Q: How does a nanobody grip a surface where acidic and basic side chains are interspersed with hydrophobic ones? My target is PilH, a bacterial response regulator involved in twitching motility.

Its sequence is: MAKVLVVDDSPTELHVLTQYLHSAGHQTLTASDGQEGLETAKSEKPDLILMDVVMPGLNGFQATRKISRDPETRHIPVVMITTKDQETDREWGLRQGARAYLVKPVTEDQLLGVVAEVLG

The starting nanobody is: QVQLVESGGGLVQPGGSLRLSCAASGFTFSKYAMNWVRQPPGKGLEWVSAINSDGSSAYYADSVEGRFTIIRDNDKKMVYLQMTSLKTEDTAVYYCARVRRSGKYTLFYPDTPEGQGTQVTVSS

Modelled complex:
Amino acid sequence: MAKVLVVDDSPTELHVLTQYLHSAGHQTLTASDGQEGLETAKSEKPDLILMDVVMPGLNGFQATRKISRDPETRHIPVVMITTKDQETDREWGLRQGARAYLVKPVTEDQLLGVVAEVLG
Amino acid sequence: QVQLVESGGGLVQPGGSLRLSCAASGFTFSKYAMNWVRQPPGKGLEWVSAINSDGSSAYYADSVEGRFTIIRDNDKKMVYLQMTSLKTEDTAVYYCARVRRSGKYTLFYPDTPEGQGTQVTVSS
């Protein structure tokens, strides 16, 4: 059981991901852009962040970097979930501080598996 | 046997330029994205740049963005790092490394250099 922040600018994706997490007994918080995600991470102190990359304004790579560099949030693991599927996109996400990188579409089993592995 | 052989390092003054080379053998080079990483004196490995397998996209660490360019030649099985506007903080041993091929998700793991690296020293 964990408190998971889901950051994605797609209401459909937020709904799907939160339903998967709820099915495993996790609590969820949502944010619709990277800046809201940063603010929510600081104020709500989630156990894990699911971060989309392609968002207007502060994108998921930038948001992940800010989270990983900020003493208040750098302990929170970030799992990126995104349509960007090139090897360099994945490498870049991990180098921004992401603990894991998933390419959409994701299944419920994949999401819950990576969440469990990252939370340990 | 996989081999990555780095070369092209040397002593250069601040503001200078160098081009590092990495010769690859023992694997299908064109199937792998490639990294440059570096180890400054007395510090751990620091990621520098990555280029995808066909050379169409690249990323750079903030500290080198705008100064370094990663290039690959799949016919020659080479990856290069063109460095300009060098600073003393760029002093390090530079390694090339393969980006892991992975399935549907990738967990972070520490870099493990496969070659001897090439020393770059930037000193006034």

A: It has to cover the nonpolar patches while giving the nearby charges suitable partners. The structures and outcomes I describe are computed predictions, unverified by measurement. Each candidate is compared with the parent, the best design so far. Numbering runs sequentially along each chain rather than by an antibody scheme, and residues are the binder's unless I assign them to the target.

Q: Is L107Y harmful or helpful to the complex?

A: Harmful, the model predicts. Leu107, in the CDR3 loop, rests against Glu117 on a target helix. With tyrosine, no reliable binding arrangement emerges, perhaps because the ring is too bulky.

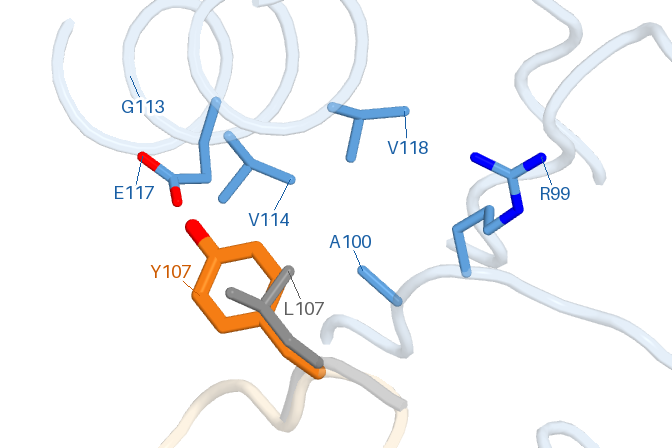
L107Y near target Val114, Glu117 and Val118, with the old side chain gray, the new one orange and target residues blue. These views use one predicted model apiece and draw its polar contacts as dashes; the text follows the consensus of the predictions, so the two can differ.

Q: For binding, is S102E an upgrade or a downgrade?

A: Neither; it is a predicted sideways move, so the parent stays. Ser102 in CDR3 only grazes target Arg90, and glutamate finds no lasting partner. Elsewhere, Thr106 loses its packing against target Leu94, while Asp111 escapes the like charge of target Glu91, changes that may offset each other.

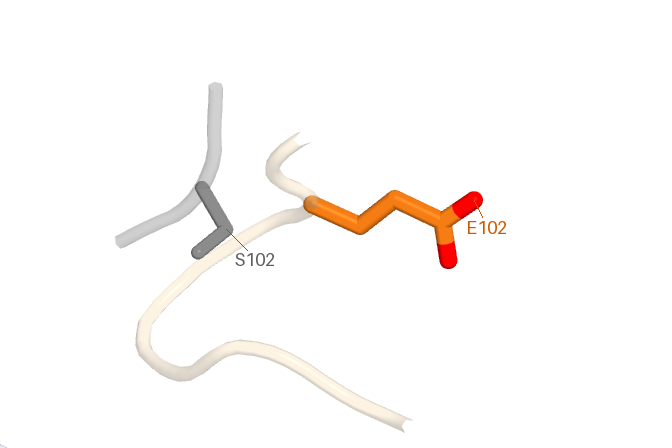
S102E, with the old binder laid onto the new pose and no target residue close enough to draw.

Q: Is Y105P an upgrade?

A: No, a predicted downgrade. Tyr105 in CDR3 covers target Leu102 and Val114 and hydrogen-bonds to target Glu117. The proline candidate cannot be placed with confidence, plausibly because proline removes the aromatic ring and constrains the loop's backbone.

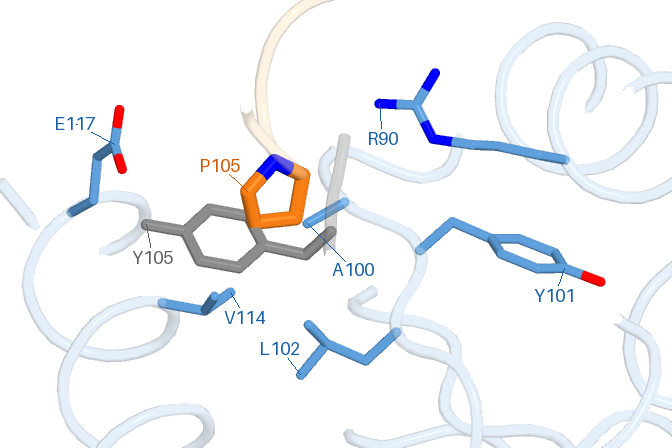
Y105P beside target Leu102, Val114 and Glu117.

Q: Tell me if A33H/Y59M compromises binding.

A: No, predicted binding is intact, though no better, so neither replacement is kept. In CDR1, Ala33 touches target Glu87, whereas histidine hydrogen-bonds to it. Tyr59, at the edge of CDR2, lies against target Thr88, Asp89 and Trp92; methionine meets target Glu91 and Leu94 as the binder shifts. Salt bridges form elsewhere while hydrogen bonds break, apparently an even trade.

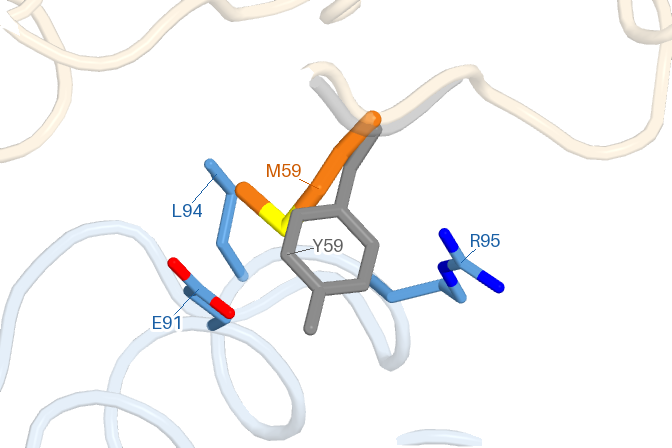
Y59M near target Glu91, Leu94 and Arg95, with the old binder laid onto the new pose.

Q: Does S102D reduce affinity?

A: Yes, predicted affinity decreases. Serine's light touch on target Arg90 gives way to an uncertain complex. The contacts do not explain why aspartate fares worse than the equally charged glutamate.

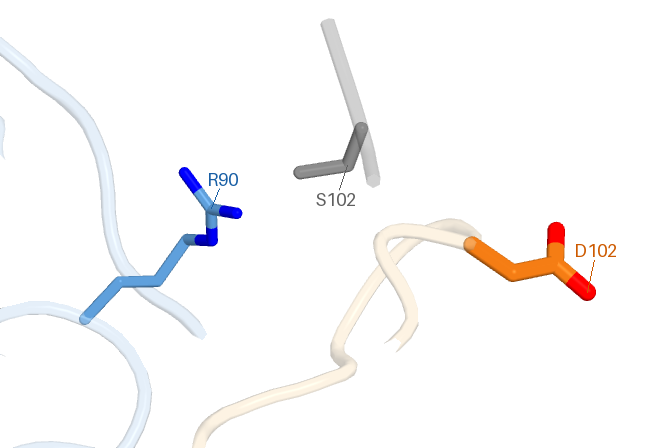
S102D near target Arg90, with the variant laid onto the parent's pose.

Q: What does R100D/Y105W do to affinity?

A: It reduces it in the model, leaving no dependable pose. Arg100 in CDR3 hydrogen-bonds through its backbone to target Arg90, and aspartate reverses its charge. Tryptophan adds bulk where Tyr105 meets target Leu102 and Val114. Either replacement could be responsible.

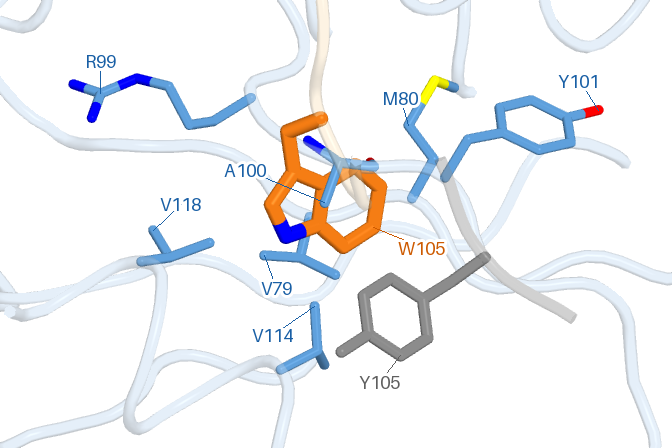
Y105W near target Ala100, Tyr101 and Val114, with the variant laid onto the parent's pose.

Q: Is Y59L/T106A harmful or helpful?

A: It is predicted to be harmful, and the binder's placement becomes unclear. Both replacements remove hydroxyls from hydrogen-bonding residues: Tyr59 bonds to target Asp89, and Thr106 in CDR3 to target Arg90. Their separate costs cannot be told apart.

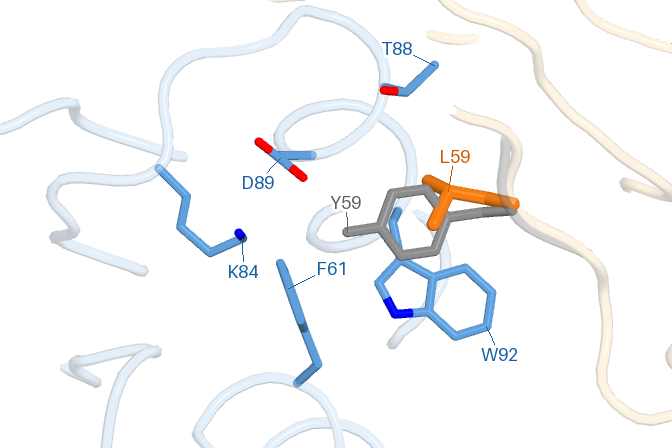
Y59L near target Thr88, Asp89 and Trp92, with the variant laid onto the parent's pose.

Q: Is the D111R candidate an upgrade or a downgrade?

A: A large predicted upgrade, and it becomes the parent. Asp111, late in CDR3, forms a salt bridge with target Arg95 but sits close to the negative target Glu91. Arginine instead reaches the target's C-terminal Leu119 and Gly120, hydrogen-bonding to the leucine's backbone. The binder shifts, bringing Trp47 onto target Leu94 and Tyr59 onto target Glu91, which loses its hydrogen bond with Asn35. Relieved repulsion and the new anchor probably both contribute.

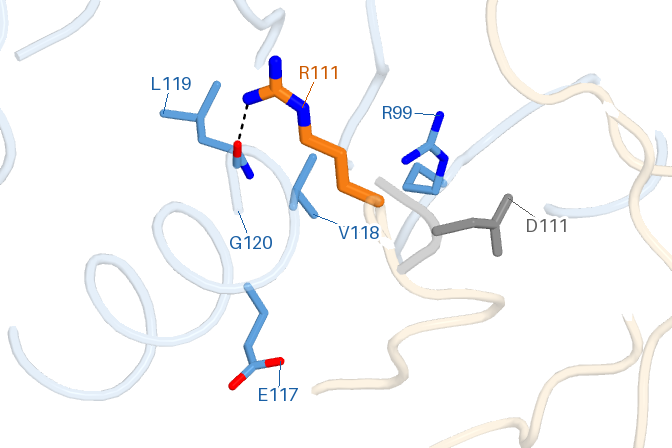
D111R near target Leu119 and Gly120, with the old binder laid onto the new pose.

Q: Is L107V/F108L an upgrade?

A: No, a steep predicted downgrade. Phe108 in CDR3 nestles between the target's helix residues Arg90 and Leu94 and its stretch from Ala98 to Tyr101. Leucine keeps those neighbors, and Val107 still touches target Glu117, but smaller side chains may fill the space less well. Despite some new contacts elsewhere, Tyr59 loses its hydrogen bond to target Glu91, and Arg101 swaps target Glu87 for target Asp85. Neither replacement can be blamed alone.

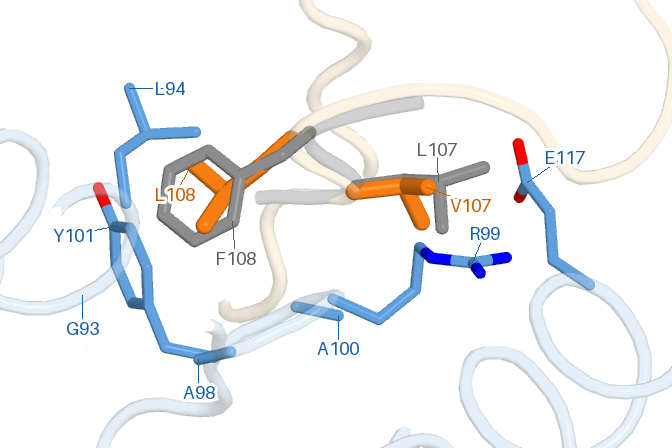
L107V/F108L among target Leu94, Arg99, Tyr101 and Glu117.

Q: Tell me if K104G/Y105V compromises binding.

A: It doesn't; it strengthens predicted binding, and both replacements join D111R in the parent. Gly104 gives up lysine's packing against target Val103 but keeps the backbone hydrogen bond to it. Val105 still covers target Leu102 and Val114 and also meets target Gln110. A compact, strand-favoring valine beside a flexible glycine may sit better along the target's strand, though the credit belongs to the pair.

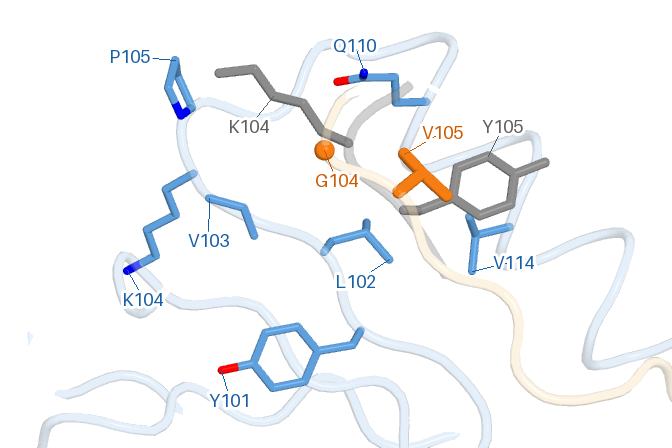
K104G/Y105V beside target Leu102, Val103, Gln110 and Val114.

Q: Does V105Q/L107H reduce affinity?

A: Yes, predicted affinity falls sharply, and no convincing complex forms. Val105, on target Leu102 and Val114, and Leu107, on target Glu117, both become polar. The loop probably needs hydrophobic character at one or both positions.

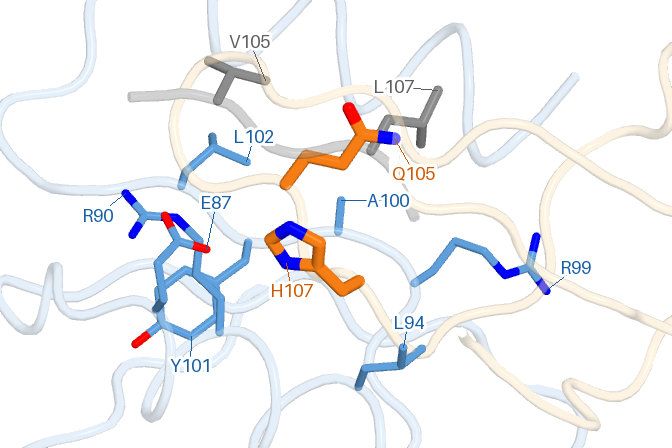
V105Q/L107H with target Arg90, Leu94 and Leu102, the variant laid onto the parent's pose.

Q: What does T106R do to affinity?

A: It is expected to reduce it greatly. Thr106 hydrogen-bonds to target Arg90 and pairs backbone to backbone with target Tyr101. Arginine leaves the pose unresolved, plausibly because it crowds another positive side chain.

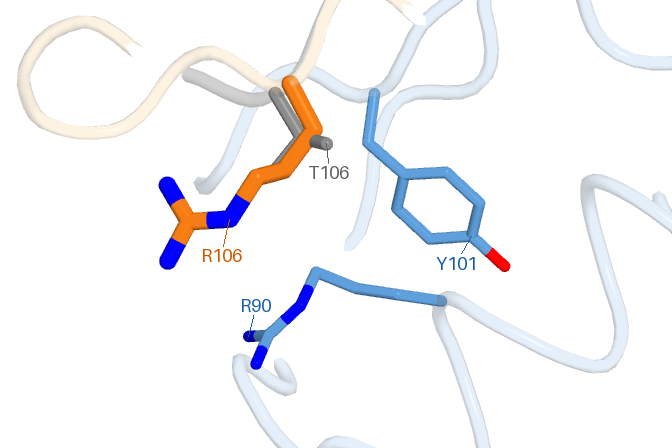
T106R beside target Arg90 and Tyr101.

Q: Is Y109L harmful or helpful to the complex?

A: Very harmful, by the prediction. Tyr109 in CDR3 leans on Arg99 in a target loop, and so does leucine, so the contacts alone do not explain the drop. A flat aromatic ring may suit arginine's charged face better.

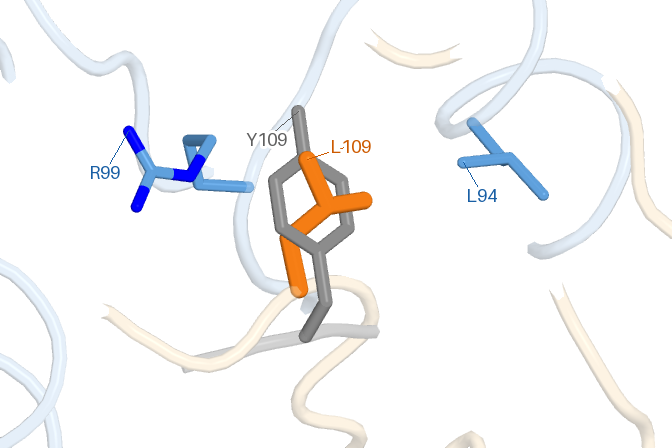
Y109L near target Leu94 and Arg99.

Q: For binding, is L107F an upgrade or a downgrade?

A: A modelled downgrade. Phenylalanine keeps leucine's contact with target Glu117 and adds target Val114, but Gly104 loses its backbone bond to target Val103, and Val105 leaves target Gln110. The ring may nudge the loop off the strand.

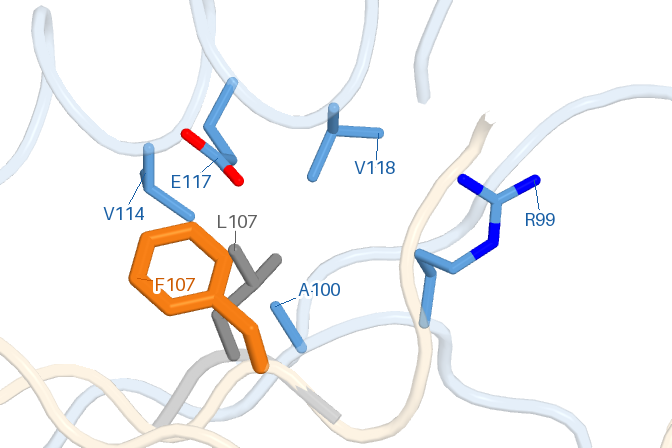
L107F near target Val114, Glu117 and Val118.

Q: Is Y109E an upgrade?

A: No, a large predicted downgrade. Glutamate could in principle pair with target Arg99, where tyrosine rests, yet the binder finds no settled position. Together with the leucine result, this suggests that neither opposite charge nor plain hydrophobicity substitutes for tyrosine's ring.

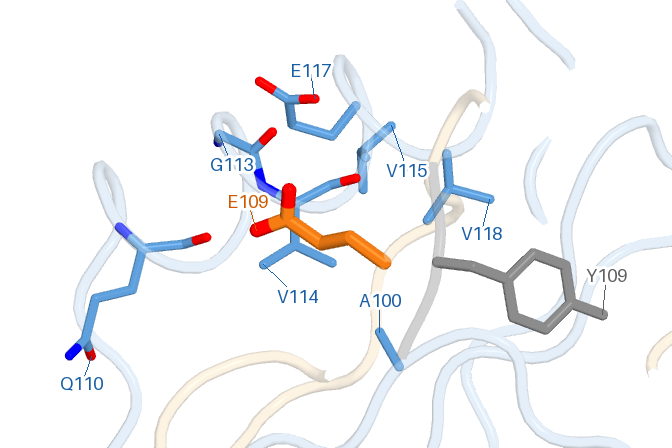
Y109E with target Gln110, Val114 and Glu117, the variant laid onto the parent's pose.

Q: Tell me if T106E compromises binding.

A: Yes, predicted binding is badly compromised. Glutamate keeps the backbone bond to target Tyr101 and turns threonine's hydrogen bond with target Arg90 into a salt bridge, so the contacts do not account for the loss. Since both charges fare poorly, threonine's small, branched shape may be what matters.

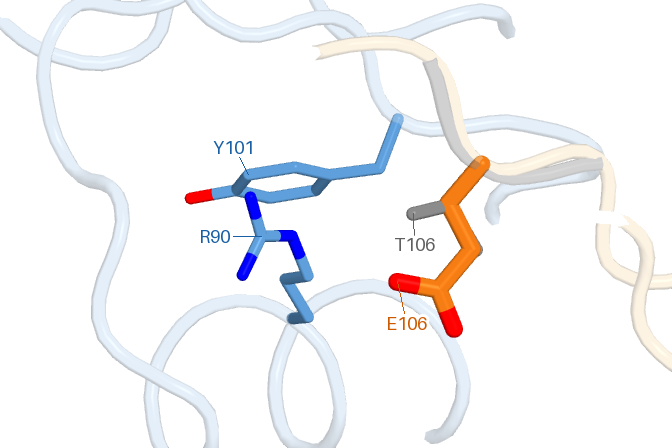
T106E beside target Arg90 and Tyr101.

Q: Does Y59F/R101Q reduce affinity?

A: No, computed affinity seems steady, and the parent stays. Phe59 still touches target Glu91 but loses tyrosine's hydrogen bond to it and the contact with target Arg95. In CDR3, Gln101 gives up arginine's salt bridge to target Glu87 but also removes a positive charge beside target Arg90. That relief, and a new salt bridge from Glu65 to target Arg95, may compensate.

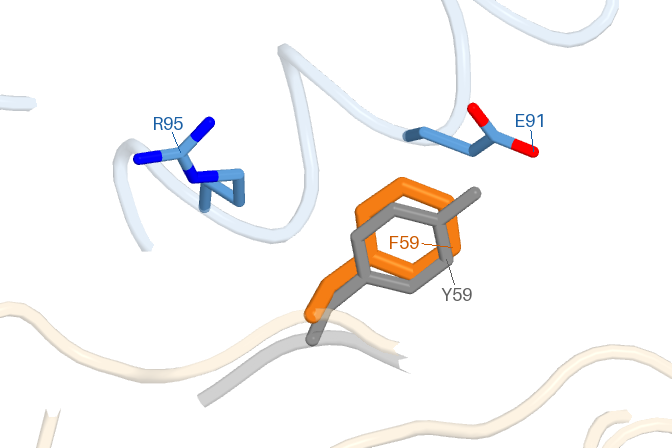
Y59F beside target Glu91 and Arg95.

Q: Which design ranks highest overall?

A: The one carrying K104G/Y105V/D111R, which is predicted to bind far better than the start, with a confidently modelled interface.

Its sequence is: QVQLVESGGGLVQPGGSLRLSCAASGFTFSKYAMNWVRQPPGKGLEWVSAINSDGSSAYYADSVEGRFTIIRDNDKKMVYLQMTSLKTEDTAVYYCARVRRSGGVTLFYPRTPEGQGTQVTVSS

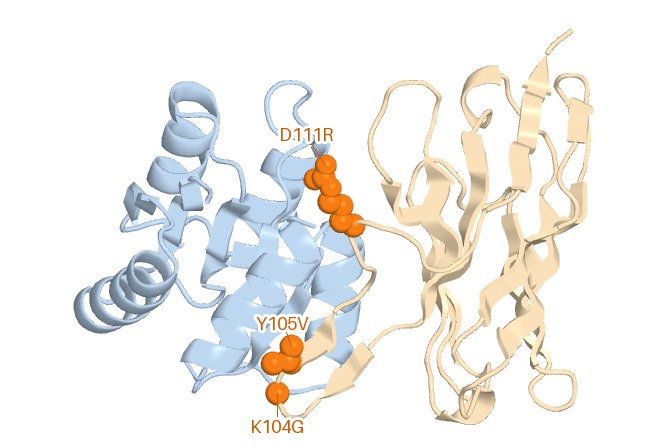
The whole final complex, with the target pale blue, the binder pale orange and the side chains that differ from the start as orange spheres.

Q: What does this target want from a binder?

A: The predictions favor a CDR3 whose backbone bonds to target Val103, Tyr101 and Arg99 through positions 104, 106 and 108. Along it, they favor glycine at 104 paired with a compact hydrophobe at 105, threonine at 106, leucine at 107, tyrosine at 109 and probably an aromatic ring at 108. Arginine at 111 anchors the loop to the target's C-terminus. Around this core, Trp47 covers target Leu94, Asp62 pairs with target Arg65 and Arg69, and Arg100 with target Glu117, while positions 59 and 101 appear to allow some change.

They disfavor aspartate at 102 or 111, proline at 105, long charged side chains at 106, rings at 107 and loss of the ring at 109, even where a replacement offers an extra contact or a salt bridge.